# Designing a minibinder against UPF0102 protein FJZ97_07270

The starting design was a helical minibinder of 89 residues, resting its second and third helices against the UPF0102 protein FJZ97_07270 from Chloroflexota. All structures and outcomes here were predicted rather than measured, so real binding may differ.

Target sequence: MSPPSLGAWGEARAREHLLAQGYTLLASNWRCREGELDLVAEIEGTLVFVEVKTRRSTAYGRPEEAISARKARHLVQAALSYLEASQVADRDWRVDVIAITAARGPRLVQLEHFVDALHGERA

Starting binder sequence: SNKTKKQILAKIDELLDFAENNKDEIPPTKVKVFKKQLIKLGKEMKKKKPDLKKLKEIALIIKLAEVKGAEEIIEDLMILMEKYIAENQ

In silico complex, binder last:
Amino acid sequence: MSPPSLGAWGEARAREHLLAQGYTLLASNWRCREGELDLVAEIEGTLVFVEVKTRRSTAYGRPEEAISARKARHLVQAALSYLEASQVADRDWRVDVIAITAARGPRLVQLEHFVDALHGERA
Amino acid sequence: SNKTKKQILAKIDELLDFAENNKDEIPPTKVKVFKKQLIKLGKEMKKKKPDLKKLKEIALIIKLAEVKGAEEIIEDLMILMEKYIAENQ
């Protein structure tokens, strides 16, 4: 059996983190015409759309905590589609980023959870 | 400027009126999202020091809701928001 992709491995780590922090997981890899949502979760009545970013520790640069403007548009479009399809448009919601750095194996080196990270760029 | 802020608040009110007057022609979920974000925008705009990042986020959601029939009013709002943000950077 083939090992999971780095992305699938990272999503599993993100799911574990969210559960440990008290979130309820509602969906994963939710797709629509305009984009996709890696994870959909809930905490204290708030819907949380989570973008998971995974890279190897040997990759150049740091894990990106901000979402590019293009990605933000796609995430908002996917979020709006989810709200419509699930008939929960009156719920509070936000977009979070979970940035994961992996070593060989893969092994978790770092996990950072950036709450309310729907921005075009970092300052 | 205070003038731009007043123009934005007026456009928010215009869009809220549009959504209420046309709610039977707009998907109910879109109406709810649209109205909620307009209210949030108005509340943020009324603060002494509005958070410019929050303003950009709310404006993006309003635009991407793509409420049919409101396109011109929404574009007017976006132009005013860009002006306000540029003035307050």

On binder helix 2, Thr29, Lys32 and Val33 gathered around target Ala89, with Thr29 also reaching target Glu84 and Val33 target Leu80. Binder Lys36 formed a hydrogen bond to the backbone of target Asp90 and a salt bridge with target Asp92. On helix 3, binder Ile61 lay against target Val76 and Trp93, and binder Leu64 against target Arg73, Val76 and Gln77. Binder Lys53 and Glu57 faced the target loop carrying Asp116, Leu118 and His119.

Design 1. The first replacement changed binder glutamate 57 to aspartate. The glutamate had touched target Leu118, close to the like charge of target Asp116. This design outperformed the start in silico and became the running best. Asp57 kept both neighbors and added hydrogen bonds to the backbone and side chain of target His119, while binder Lys56 reached that histidine and binder Leu60 met target Ala72. Since the charge was unchanged, the shorter side chain probably helped by fitting the loop better.

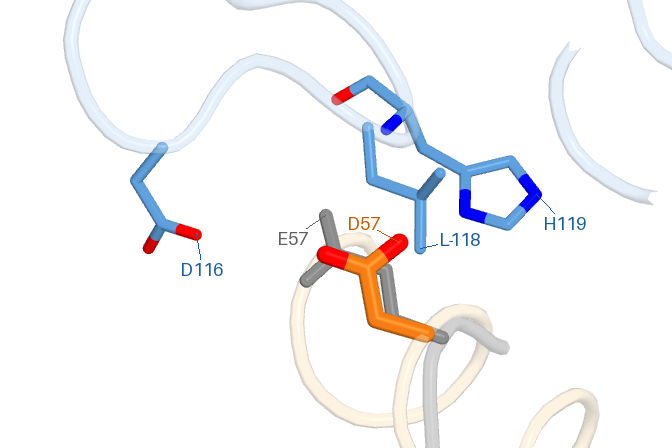
Glutamate 57 to aspartate, with the old side chain in gray, the new one in orange, and target Asp116, Leu118 and His119 in blue. Dashes in these pictures mark polar contacts in a single prediction; the discussion ignores those that don't recur across predictions.

Design 2. Binder lysine 56 to glycine removed a side chain that leaned on target His119. The replacement was predicted to destabilize the complex relative to the running best and was dropped. No reliable bound arrangement emerged, so contacts could not explain the result. Glycine favors flexible backbones and may have loosened helix 3.

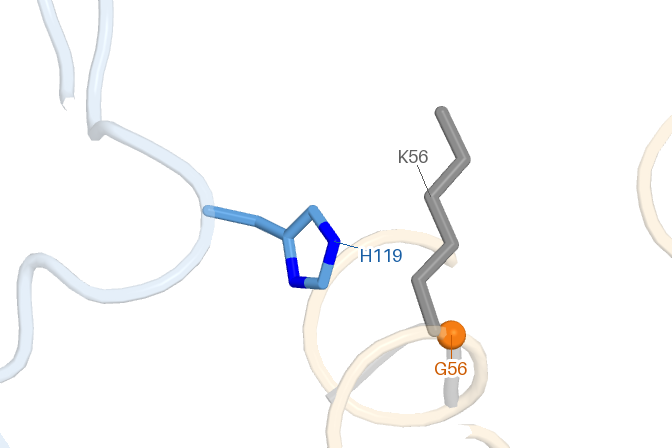
Lysine 56 to glycine, overlaid on the earlier design's pose beside target His119.

Design 3. Binder glutamate 82 to lysine reversed a charge on helix 4, at a position with no consistent target contact. The design performed about as well as the running best in silico and was not kept. Lys82 found no steady partner either, although binder Leu60 gained contact with target Arg73. The charge was probably too remote to matter.

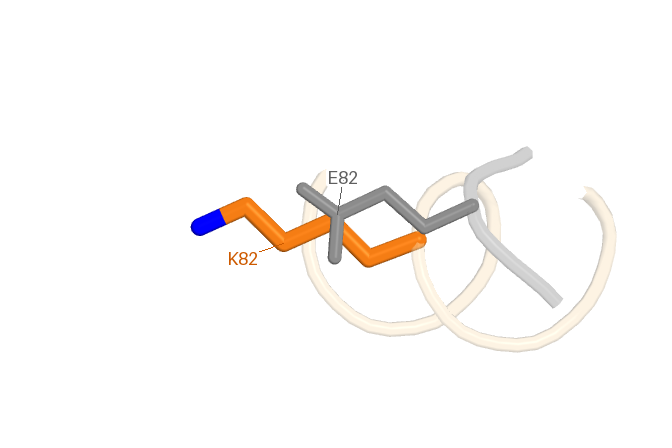
Glutamate 82 to lysine, with no target residue near enough to draw.

Design 4. Two binder replacements came together, valine 33 to tryptophan and isoleucine 61 to phenylalanine. The valine had touched target Ala89, and the isoleucine target Val76 and Trp93. The pair underperformed the running best in silico and was discarded. The binder's placement became uncertain. Two bulky rings may have crowded the interface, but this design could not separate their effects.

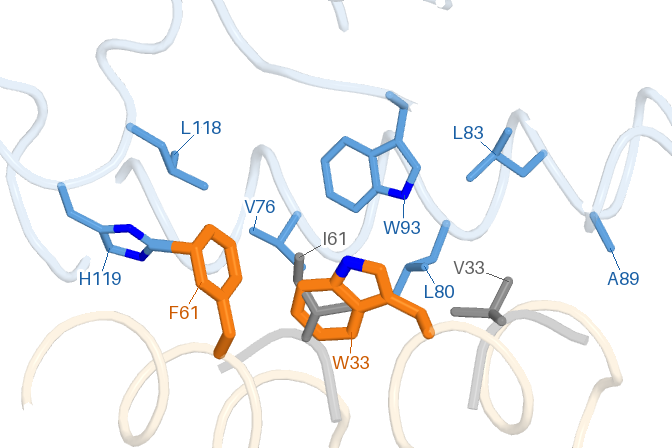
Valine 33 to tryptophan and isoleucine 61 to phenylalanine, with target residues including Val76, Leu80, Ala89 and Trp93.

Design 5. Binder leucine 60 to glutamine altered a helix 3 residue lying against target Ala72, Val76 and His119. A large destabilization of the complex was predicted, and the running best stood. The variant had no dependable position on the target. A plausible reason is that a polar amide gives up favorable interactions with water when it enters a largely nonpolar patch.

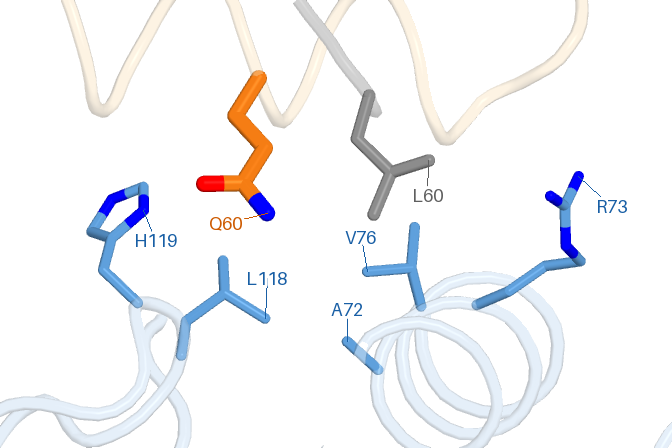
Leucine 60 to glutamine among target Ala72, Arg73, Val76, Leu118 and His119.

Design 6. Binder lysine 32 to alanine shortened a helix 2 side chain that rested on target Ala89. Predicted stability was essentially unchanged, so the running best remained. The alanine only grazed target Ala89, and binder Lys56 lost contact with target His119. Neither contact therefore seemed essential.

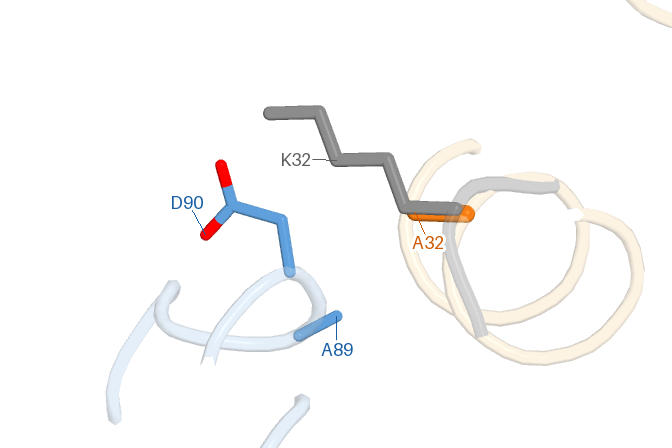
Lysine 32 to alanine near target Ala89 and Asp90.

Design 7. The replacement was binder lysine 36 to arginine. The lysine had lain along target Asp90 and Asp92, hydrogen bonding to the backbone of the first and pairing with the charge of the second. In silico, the design underperformed the running best and was set aside. Its contacts could not be assigned reliably. Arginine preserves the positive charge, so the site may depend on the reach and compact tip of lysine.

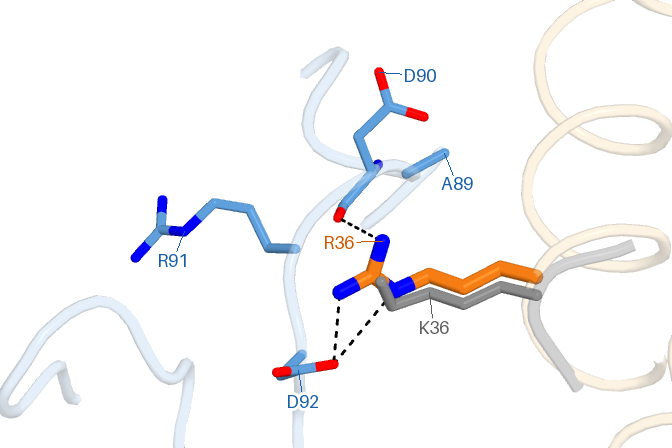
Lysine 36 to arginine beside target Ala89, Asp90, Arg91 and Asp92.

Design 8. Binder threonine 29 to lysine was combined with alanine 65 to glutamine. The threonine had contacted target Glu84 and Ala89, while the alanine just brushed target Leu80. Together they were predicted to destabilize the complex greatly, and neither was retained. No trustworthy binding geometry was obtained. Either longer side chain might have been hard to accommodate, and the cause remained unresolved.

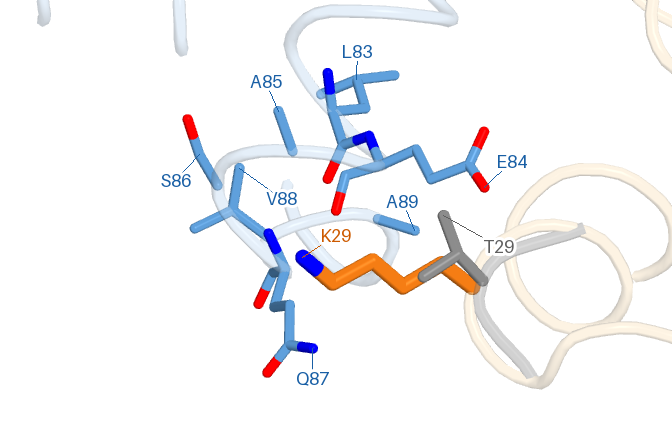
Threonine 29 to lysine, overlaid on the earlier design's pose beside the target stretch from Leu83 to Ala89.

Design 9. Binder isoleucine 61 to leucine moved a branch in the side chain that sat against target Val76 and Trp93. This design underperformed the running best by a wide margin in silico and was dropped. The binder could not be placed with confidence. Because the two residues share their size and nonpolar character, the loss suggests that shape mattered here.

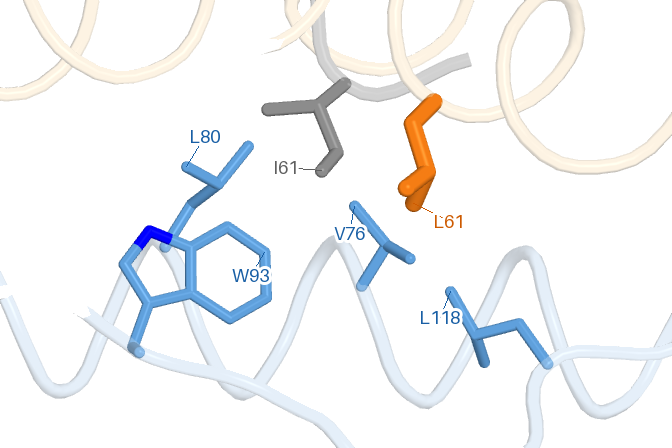
Isoleucine 61 to leucine with target Val76, Leu80, Trp93 and Leu118.

Design 10. Binder alanine 65 to valine enlarged the helix 3 residue that skimmed target Leu80. The replacement was predicted to stabilize the complex greatly and joined Asp57 in the running best. Val65 made only light contact with target Val76, Gln77 and Leu80. Elsewhere, binder Lys30 met target Leu80, binder Val33 shifted from target Ala89 to Trp93, and binder Lys53 hydrogen bonded to the backbone of target Val115. Binder Asp57 lost its side-chain hydrogen bond and packing with target His119. The valine may thus have helped by reseating both helices.

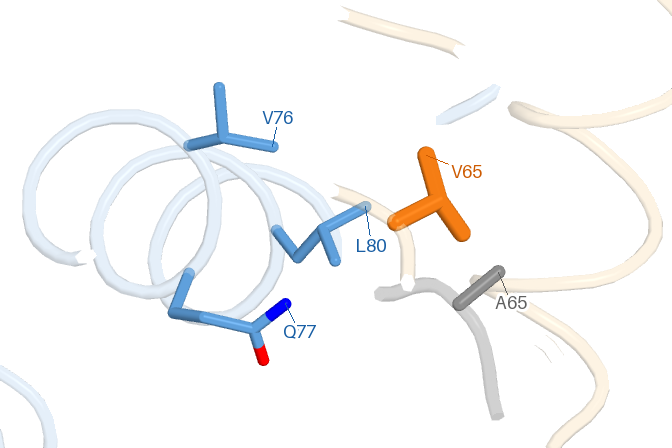
Alanine 65 to valine facing target Val76, Gln77 and Leu80.

Design 11. Binder leucine 60 to glutamine was tried again, now with the leucine lying against target Leu118 and His119. It underperformed the running best in silico and was not carried forward. Gln60 touched the same residues, but binder Asp57 lost its hydrogen bond to the backbone of target His119. Both tests suggested that a nonpolar side chain suited this position better.

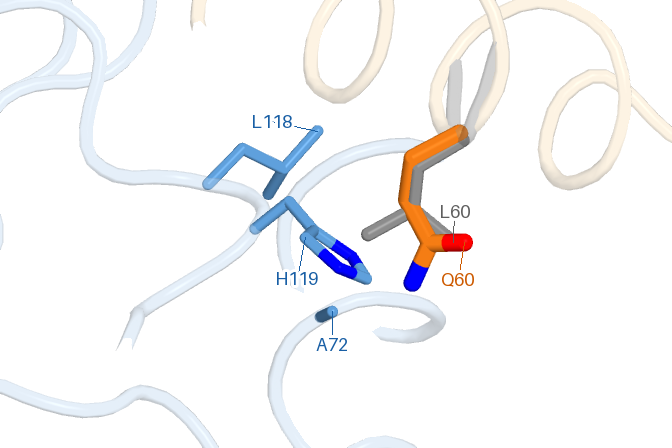
Leucine 60 to glutamine beside target Ala72, Leu118 and His119.

Design 12. This design paired binder glutamine 37 to lysine with aspartate 57 to serine. The glutamine had scarcely reached target Trp93. The aspartate had hydrogen bonded to the target backbone from Ala117 to His119 while sitting near the negative charge of target Asp116. The pair outperformed the running best in silico, and both replacements were carried forward. Lys37 lay against target Trp93 and hydrogen bonded to its backbone. Ser57 touched target Asp116 and shared a backbone-to-backbone hydrogen bond with target Leu118, while binder Lys53 traded a bond to the backbone of target Asp116 for contact with target His119. The new bond at Lys37, relief of charge repulsion, or both could explain the gain.

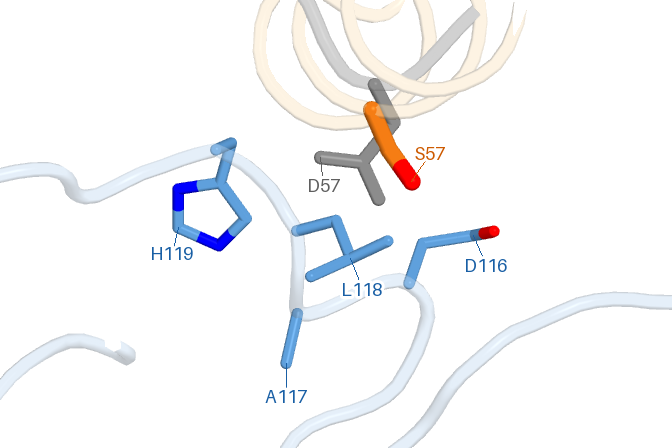
Aspartate 57 to serine beside target Asp116, Ala117, Leu118 and His119.

Design 13. Binder isoleucine 61 to phenylalanine was made alone, where the isoleucine now touched target Trp93 and Leu118. The prediction was a strongly destabilized complex, so the isoleucine stayed. The ring kept those partners and reached target Val76 and Val95, and binder Val65 gained a backbone hydrogen bond to target Gln77. However, binder Lys53 and Ser57 lost their packing against target His119 and Asp116, respectively. The extra bulk may have pried helix 3 away from that loop.

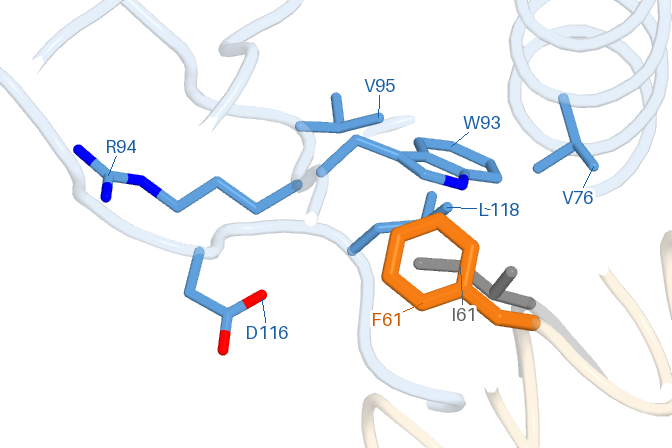
Isoleucine 61 to phenylalanine among target residues including Val76, Trp93, Val95 and Leu118.

Design 14. Binder lysine 53 to glutamine removed the charge from a residue touching target His119. The design roughly matched the running best in silico and was not adopted. Gln53 kept that contact and hydrogen bonded to target His119 and the backbone of target Asp116. Such bonds may gain little when they merely replace bonds to water.

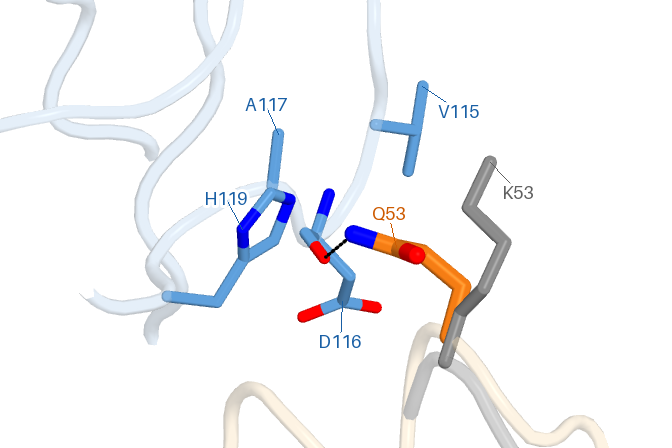
Lysine 53 to glutamine near target Val115, Asp116, Ala117 and His119.

Design 15. Binder lysine 30 to leucine accompanied lysine 56 to arginine. The lysines had rested on target Leu80 and His119, respectively. Little change in stability was predicted, and the running best was retained. Each new residue kept its predecessor's partner, and binder Val65 settled against target Leu80. Both positions appeared tolerant, although opposing effects could have canceled.

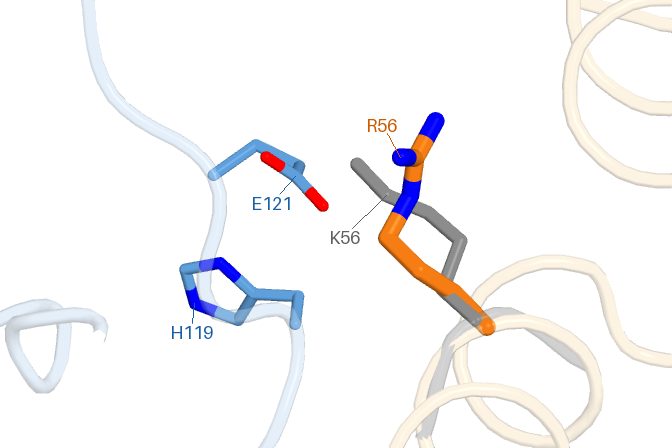
Lysine 56 to arginine with target His119 and Glu121.

Design 16. Binder lysine 53 to leucine put a nonpolar side chain where the lysine had met target His119. In silico it came out about level with the running best, which stayed in place. Leu53 made only a glancing contact with target Asp116. Together with the glutamine result, this suggested that position 53 contributed little.

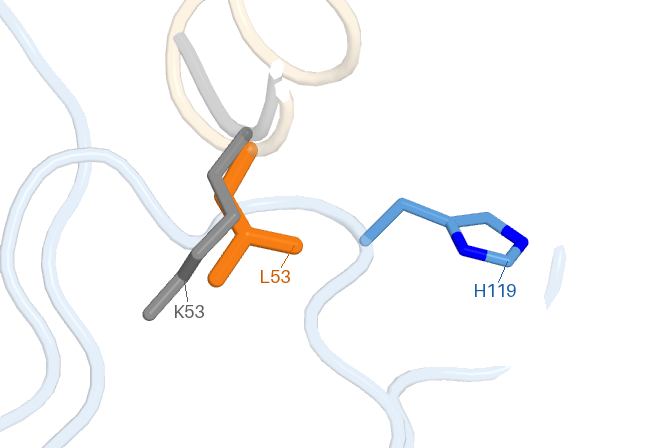
Lysine 53 to leucine near target His119.

Design 17. Binder valine 65 to isoleucine extended a side chain in light contact with target Val76, Gln77 and Leu80. The complex was predicted to be about as stable as before, and valine was kept. Ile65 pressed against target Leu80 and hydrogen bonded through its backbone to target Gln77, while binder Val33 regained target Ala89. Valine apparently already supplied most of what a branched, nonpolar residue could offer here.

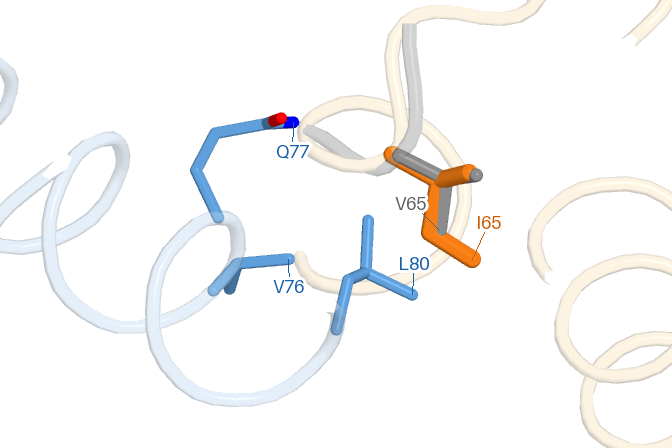
Valine 65 to isoleucine facing target Val76, Gln77 and Leu80.

The overall best was design 12, which far outperformed the start in silico and had a confidently predicted interface. It carried glutamine 37 to lysine, glutamate 57 to serine (by way of aspartate) and alanine 65 to valine.

Final binder sequence: SNKTKKQILAKIDELLDFAENNKDEIPPTKVKVFKKKLIKLGKEMKKKKPDLKKLKSIALIIKLVEVKGAEEIIEDLMILMEKYIAENQ

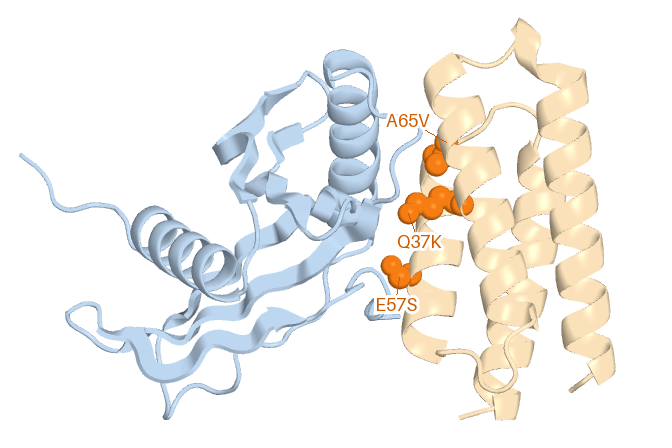
The whole final complex, with the target in pale blue, the binder in pale orange, and side chains that differ from the start as orange spheres.

Against this target, the predictions favored a closely fitted nonpolar face on binder helix 3. Binder Leu60 met target Leu118, binder Ile61 met target Trp93 and Leu118, and binder Leu64, which was never varied, covered target Ala72, Arg73 and Val76. At binder position 65, valine gave the largest predicted gain, and isoleucine served about equally well.

Around that face, the predictions favored binder Lys36 against target Asp90 and Asp92, and the combination of binder Lys37 at target Trp93 with a small, uncharged binder Ser57 beside target Asp116. Binder Val33 rested on target Leu80 and Trp93, and binder Glu66 formed a salt bridge with target Arg73, though its importance went untested. Binder positions 32, 53 and 82 tolerated what was tried, as did Leu30 paired with Arg56. The binder choices to avoid, by these predictions, were glutamine at 60, leucine or phenylalanine at 61, arginine at 36, glycine at 56, and the pairings of Trp33 with Phe61 and Lys29 with Gln65.